Side-chain replacements in a minibinder directed at a DUF4286 protein

The target is a DUF4286 domain-containing protein from Flavobacteriales, with the sequence: MSIISLTFHSIPSIEAEWKDYVQTTLIQLAENLYDAERYILSEVDSEMINEGSNTNLLLMFANDEKREDFMLNEFENIRERIESKFGDQVLIFKTFLNAMKMRV

The starting design is a minibinder of 91 residues: SNYTVSEDDLIAIVDQEISSGGRIYDAEIELYRVDDKTLAIDRVRDRATGKEVAEIGLSEDGFVAVKETVPEYMLAAMANDIPLIKEMVSQ

Folding the sequences together gives this model.
């Protein structure tokens, strides 16, 4: 199982606009990622650093090829749409994850 | 640096890409298991210049920036994401 973690960090001044974007646009983008076997869209609940907000989108792919196809065909469109609307007020953190250890 | 870790305690290396207004940074997050605790060391490099712009250590007591040339809001965002990555890759 190949995983992409996308974390979107919004600064406080655009928090309401970002939350509206998540509910109206980002959730629809995630629903239309048919090559992903599963997604989980979450608000990050953390008290460690109290500045802005984090939204996480986990994308799970059957294999590395499907994940690479997403990177080639979909990711830049997502990044450009967010950067066009929010500029540097939303940071995008992309992390590739693979299962290191599974409990059996 | 301010961290006492051994190569034998390393449990994961996680690569991360950070986008901010058209600028791209490459982060390498090293996760260490010391006793029952997971420690993270995150080294962030500006992709365009190749220069290291941040080194962030995360422990149970919070984070410590050892080296930084990025704005404070960006550092806070980087540090805010480390606990999430730590939870995803560690048990």
């Amino acid at each position: 199982m190949s995983i992409i973690s996308l974390t979107f960090h919004s600064i406080p001044s655009i928090e309401a606009e970002w939350k509206d974007y998540v509910q109206t646009t980002l959730i629809q983008l995630a629903e239309n990622l048919y090559d992903a076997e599963r997604y989980i869209l979450s608000e990050v609940d953390s008290e460690m650093i109290n500045e802005g907000s984090n939204t996480n989108l986990l994308l799970m792919f059957a294999n590395d090829e499907k994940r690479e196809d997403f990177m080639l065909n979909e990711f830049e469109n997502i990044r450009e749409r967010i950067e066009s609307k929010f500029g540097d007020q939303v940071l995008i953190f992309k992390t590739f994850l693979n299962a290191m250890k599974m409990r059996v | 640096s301010n961290y006492t870790v051994s190569e034998d305690d390393l449990i994961a290396i996680v690569d991360q890409e950070i986008s901010s207004g058209g600028r791209i940074y490459d982060a390498e997050i090293e996760l260490y298991r010391v006793d029952d605790k997971t420690l993270a060391i995150d080294r962030v490099r500006d992709r365009a210049t190749g220069k290291e712009v941040a080194e962030i250590g995360l422990s149970e007591d919070g984070f410590v920036a050892v080296k930084e040339t990025v704005p404070e809001y960006m550092l806070a965002a980087m540090a805010n994401d480390i606990p999430l990555i730590k939870e995803m890759v560690s048990q």

The site lies mainly on the target's β-strands. In the starting model, the binder's first strand pairs with one of them through backbone hydrogen bonds to target Ile92 and Lys94. The binder's helix lies across target Thr7, His9, Leu91, Phe93, Thr95 and Leu97 and reaches a loop bearing Met48 and Ile49. All structures described here, and all gains, losses and unchanged outcomes, are computed rather than measured. Each variant is made from the best design so far and compared with it.

The replacement I11K is predicted to be strongly affinity-reducing. Ile11, in the binder's first strand, only grazes target Met100, yet with lysine the binder cannot be placed reliably on the target. So slight a contact does not explain the loss, and the isoleucine may instead support the binder's own fold.

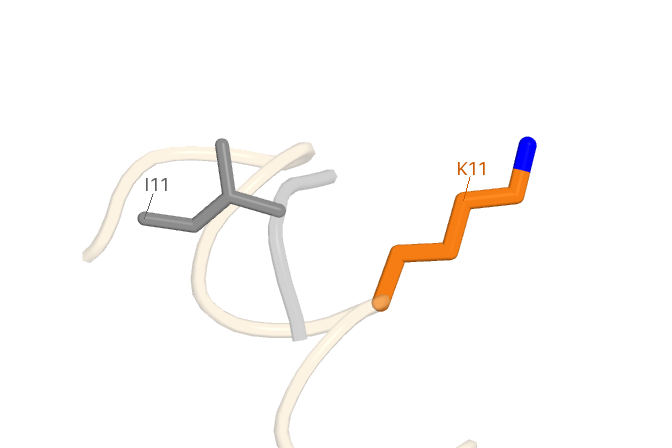
I11K is overlaid on the earlier pose, with the old side chain gray and the new one orange; target residues, blue in other close-ups, are too distant to appear. These views use one predicted model apiece and draw its polar contacts as dashes; only those that persist from model to model count as bonds in the text.

Once V14N and Y73Q are introduced, the design becomes a much weaker binder in the model. Binder Val14, in the first strand, lightly touches target Thr95, Phe96 and Leu97, while Tyr73 in the binder's helix rests on target Leu91. The variant has no dependable binding orientation. Both replacements exchange nonpolar surface for an amide, and their effects cannot be separated.

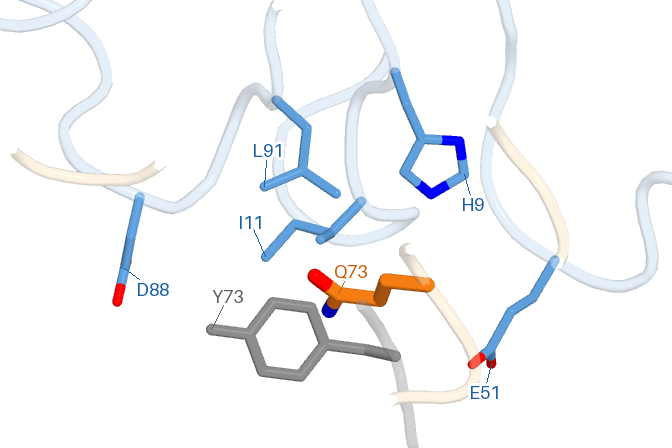
Y73Q is shown with target His9, Ile11, Glu51, Asp88 and Leu91.

Q16W in the binder's first strand is expected to lower affinity sharply. The glutamine lies against target Phe93 and hydrogen-bonds to target Thr95. Tryptophan contacts both but loses that bond, although binder Asp15 gains a backbone hydrogen bond to the same threonine. A well-placed polar group appears to be worth more here than a large ring.

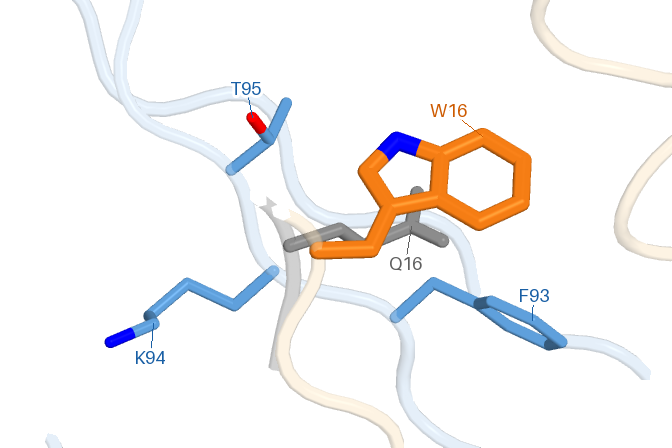
Q16W is shown with target Phe93, Lys94 and Thr95.

According to the structural model, the helix replacements M78V and N80L together decrease binding. Binder Met78 reaches target Phe93, whereas the shorter valine keeps no steady contact. Binder Asn80 touches target Ile49, and leucine extends this to Val44 and Asn54. Binder Ala76 also meets target Ile49, but binder Asp81, Leu84 and Met88 lose their packing against target Phe93, Asn56 and Ser5, respectively. The gains near the loop may come at the cost of the helix's fit on the strands.

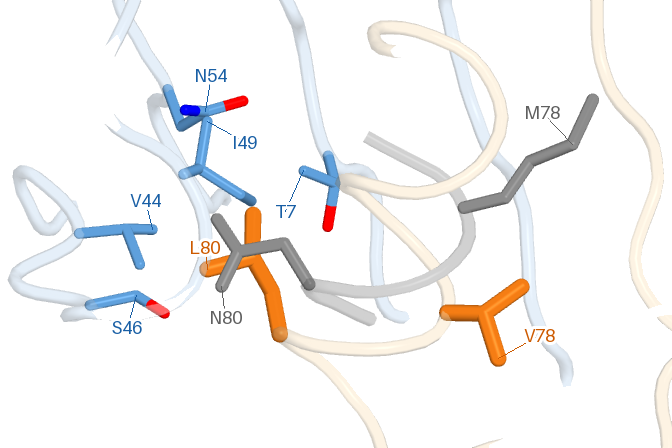
N80L and M78V are shown with target Thr7, Val44, Ser46, Ile49 and Asn54, with the old binder overlaid on the new pose.

V14F is computed to be affinity-reducing. Phenylalanine turns the valine's glancing contacts into packing against target Leu97, but farther along the strand binder Ser20 loses contact with target Leu91. The bulkier residue may disturb how the paired strand sits.

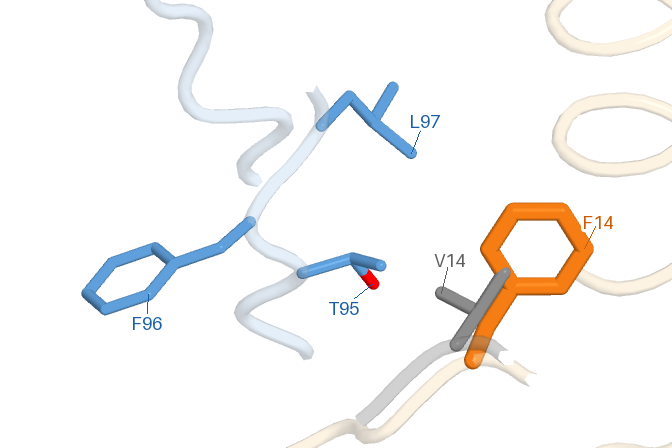
V14F is shown with target Thr95, Phe96 and Leu97.

With S19V in place, predicted binding becomes far weaker. Binder Ser19 lies against target Arg79 and makes the strand-pairing backbone hydrogen bond to target Ile92; with valine, no convincing complex emerges. Valine generally suits β-strands, so the difficulty is more plausibly a branched, nonpolar group in a position that favors a small, polar one.

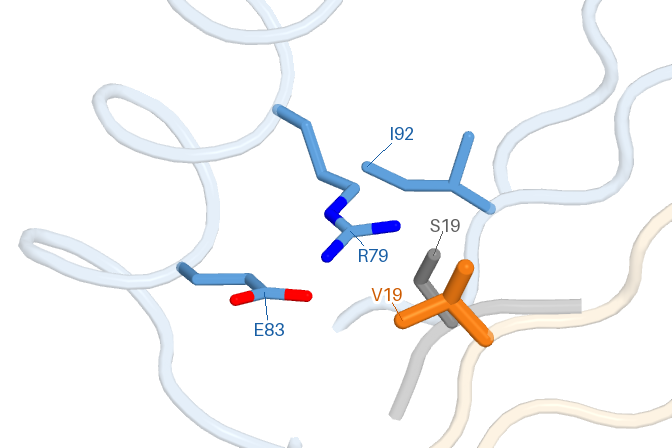
S19V is shown with target Arg79, Glu83 and Ile92.

I11K combined with A77E is expected to lower affinity greatly. Binder Ile11 brushes target Met100, and Ala77 in the binder's helix sits against target His9 and Phe93. The variant's placement is uncertain. Glutamate could be hard to accommodate against those rings, but I11K alone already causes a large loss, so the part played by A77E is unknown.

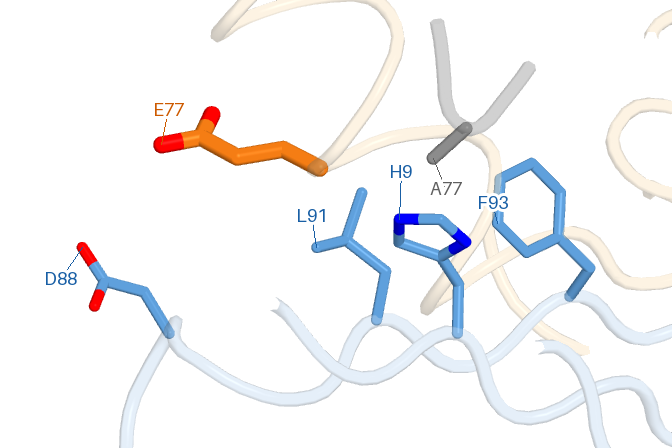
A77E is overlaid on the earlier pose beside target His9, Asp88, Leu91 and Phe93.

In the model, E17A greatly decreases binding. Binder Glu17 engages target Lys94 through a backbone hydrogen bond, side-chain packing and a salt bridge, and the alanine variant finds no well-defined position on the target. Alanine retains the backbone groups needed for strand pairing, which suggests that the long, acidic side chain helps secure that pairing.

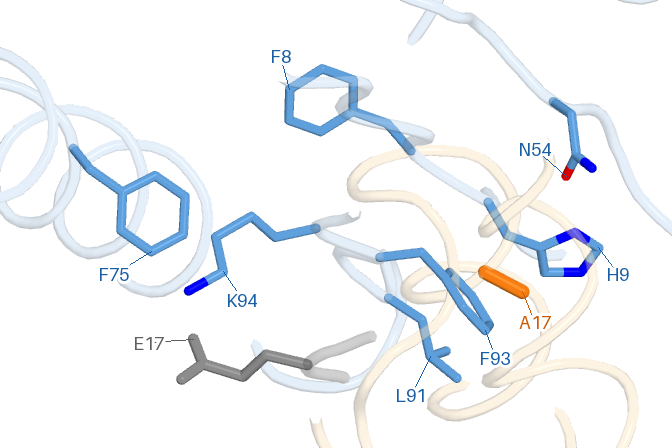
E17A is overlaid on the earlier pose, with target residues including Phe75, Phe93 and Lys94.

A76K is predicted to render the binder stickier toward the target. Ala76 in the binder's helix has no steady target contact, while lysine just reaches target Glu51. Binder Tyr73 and Met74 meanwhile cease to pack against target Leu91. Attraction between opposite charges may contribute, although the contact is too slight to establish this. A76K is carried forward in the new best design so far.

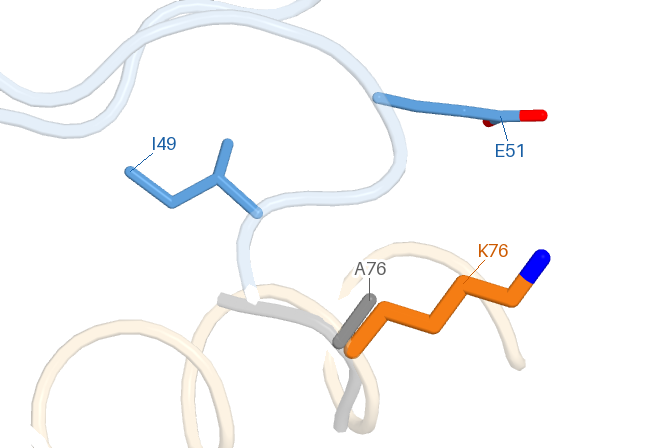
A76K is shown with target Ile49 and Glu51.

The pair E17Y and A77I is modelled as strongly affinity-reducing. Binder Glu17 is paired with target Lys94 and binder Ala77 rests on target His9, but the variant yields no trustworthy arrangement. Tyrosine cannot form the salt bridge, and isoleucine may crowd the helix against the target. The result agrees with E17A, though either replacement could contribute.

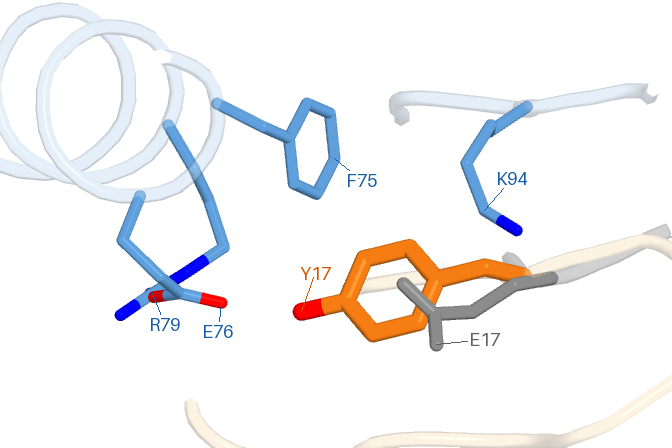
E17Y is shown with target Phe75, Glu76, Arg79 and Lys94.

Once S20D and M78I are introduced, computed binding becomes much weaker. Binder position 20 keeps its contact with target Leu91, and position 78 its contact with target Phe93, but the new aspartate lies close to target Asp88. Binder Tyr73 regains target Leu91, and binder Asn80 adds a hydrogen bond to the backbone of target Ile49. Repulsion between the carboxylates may outweigh these gains, although a cost from M78I cannot be excluded.

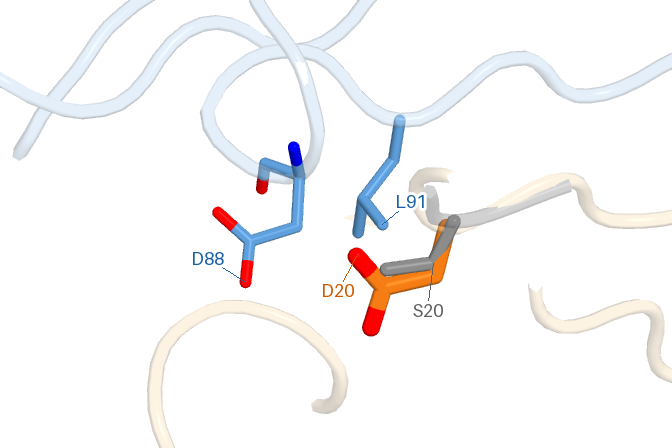
S20D is shown with target Asp88 and Leu91.

I85L in the binder's helix is expected to lower affinity. Both isomers lie against target Thr95, but with leucine, binder Pro83 loses its contact with target Met48. Moving the side-chain branch may shift the helix enough to loosen its hold on the loop.

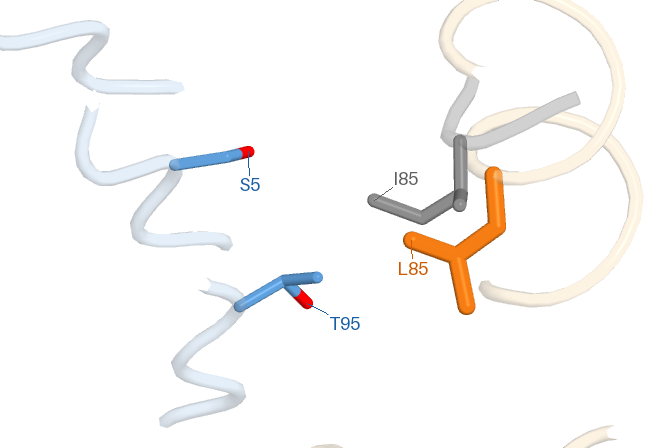
I85L is shown with target Ser5 and Thr95.

According to the model, S20R with G22K decreases binding severely. Binder Ser20 contacts target Leu91, and Gly22, in the following binder loop, skims target Glu83. Although target Glu83 and Asp88 offer opposite charges nearby, the variant has no reliable placement. Arginine may be too large, or the loop may need the flexibility of glycine.

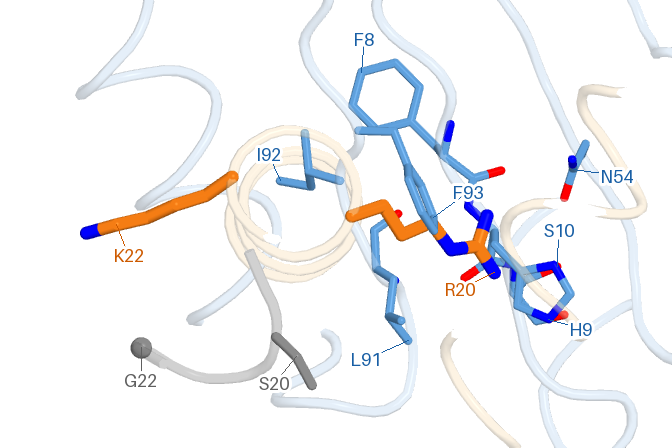
G22K and S20R are overlaid on the earlier pose, with target residues including His9, Leu91, Ile92 and Phe93.

A65V leaves the binder about as sticky as before in the prediction. Neither residue at this position in the binder's fifth strand makes steady contact with the target. Binder Tyr73 gains a hydrogen bond to target Asp88, and binder Ala77 gains contact with target Leu91, without evident benefit. The replacement is not retained.

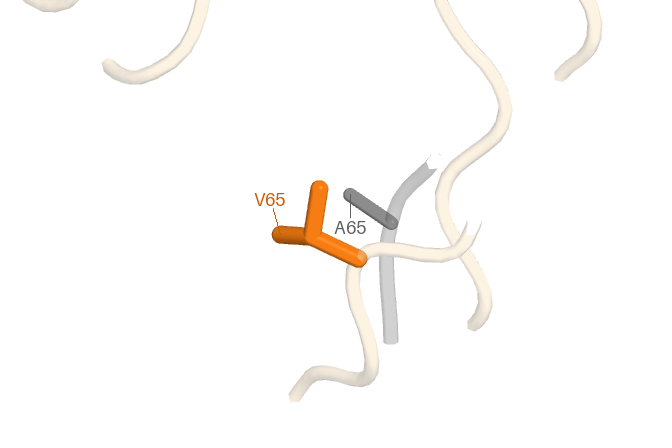
A65V is shown with no target residue near enough to be drawn.

Together, Q16V and S20M are predicted to be strongly affinity-reducing. Valine preserves the glutamine's contact with target Phe93 but loses its hydrogen bond to Thr95. Methionine keeps the serine's contact with target Leu91 and adds Asp88. The missing hydrogen bond, shared with Q16W, is a plausible cause, but this variant does not isolate it.

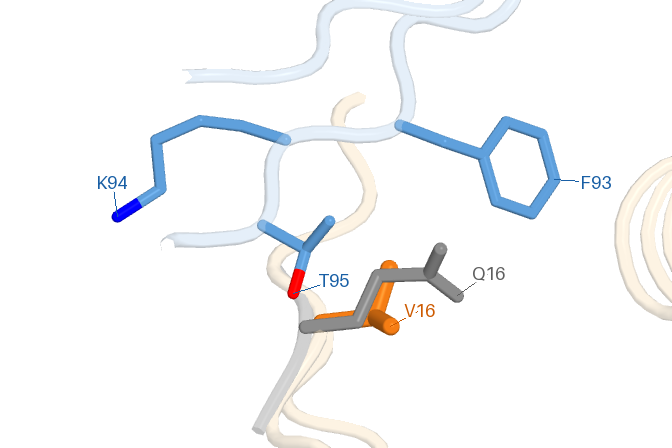
Q16V is shown with target Phe93, Lys94 and Thr95.

Once V14S is introduced, the design becomes a weaker binder in the model. Serine still brushes target Thr95 and Phe96 but no longer Leu97. Binder Glu17 gains a salt bridge and binder Ser19 a hydrogen bond to target Arg79, and binder Met74 returns to target Leu91, yet these do not compensate. Since both larger and smaller residues fare worse, valine's moderate size and preference for strands may be what matters.

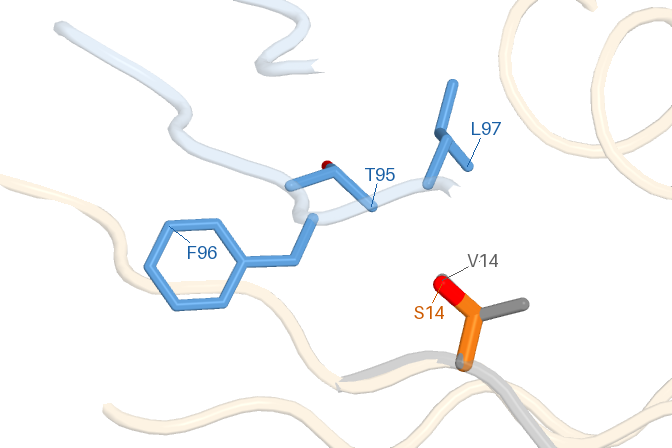
V14S is shown with target Thr95, Phe96 and Leu97.

V66E with N80S is expected to raise affinity for the target. Position 66, in the binder's fifth strand, has no steady target contact before or after. At binder position 80, the asparagine's packing against target Ile49 gives way to hydrogen bonding between serine and target Asn54, involving backbone as well as side chain. A short hydroxyl-bearing residue may suit this polar spot, although V66E could contribute indirectly. Both replacements join A76K in the best design so far.

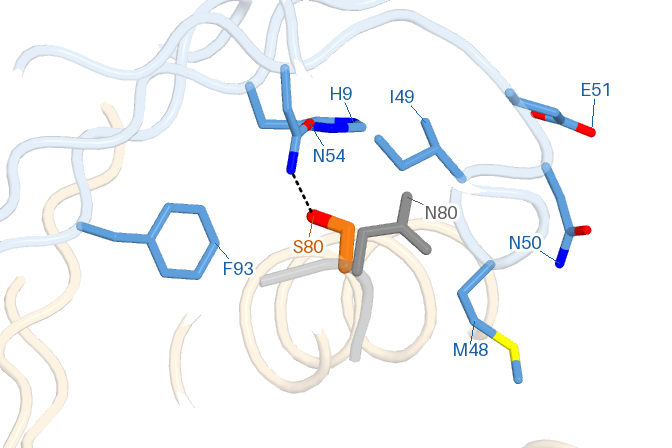
N80S is shown with target residues including Met48, Ile49, Glu51 and Asn54.

The model indicates that E17L greatly decreases binding. Binder Glu17 still pairs with target Lys94, whereas the leucine variant cannot be positioned with confidence. Leucine offers more packing surface than alanine but likewise lacks charge, which strengthens the inference that the salt bridge matters.

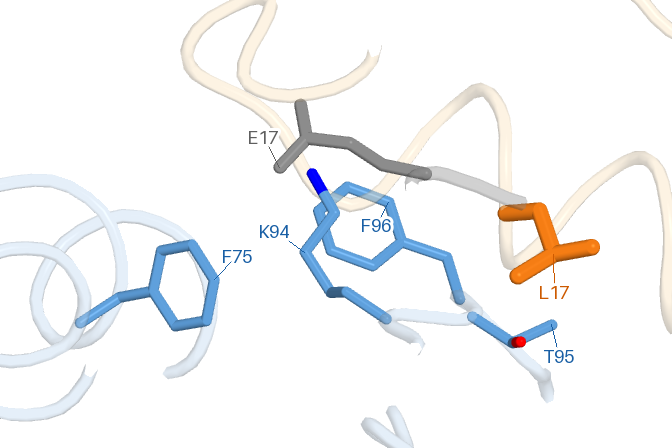
E17L is overlaid on the earlier pose beside target Phe75, Lys94, Thr95 and Phe96.

The best design overall carries V66E, A76K and N80S. Its interface is modelled with confidence, and it is predicted to bind far better than the starting design. Its sequence is: SNYTVSEDDLIAIVDQEISSGGRIYDAEIELYRVDDKTLAIDRVRDRATGKEVAEIGLSEDGFVAEKETVPEYMLKAMASDIPLIKEMVSQ

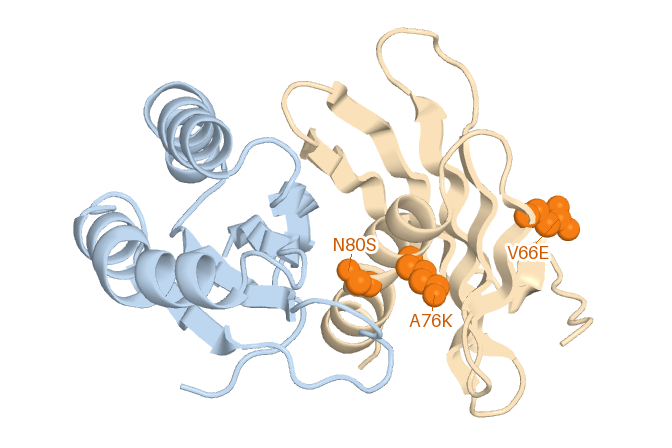
The final complex is shown with the target pale blue, the binder pale orange and the side chains that differ from the start as orange spheres.

Against this target, the predictions favor a paired strand with closely matched side chains. On the binder, these are an acidic Glu17 facing target Lys94, a hydrogen-bonding Gln16 facing target Thr95, small serines at positions 19 and 20, and Ile18 against target Phe93. Binder Ile11 and Val14 are best kept despite their slight contacts.

In the binder's helix, the favored design places a small Ala77 against target His9, a polar Ser80 at target Asn54 and a basic Lys76 near target Glu51, and it keeps the β-branched Ile85 against target Thr95. Of these, only positions 76 and 85 are tested alone. Binder Asp81 hydrogen-bonds to target Thr7, binder Leu58, Phe63 and Pro83 gather around target Met48, and binder Leu84 and Met88 cover the target's strands, though none of these is varied. The predictions argue against removing the charge at binder position 17, trading the strand's polar contacts for hydrophobic bulk and, more tentatively, placing an acid beside target Asp88. Added contacts do not by themselves improve predicted binding.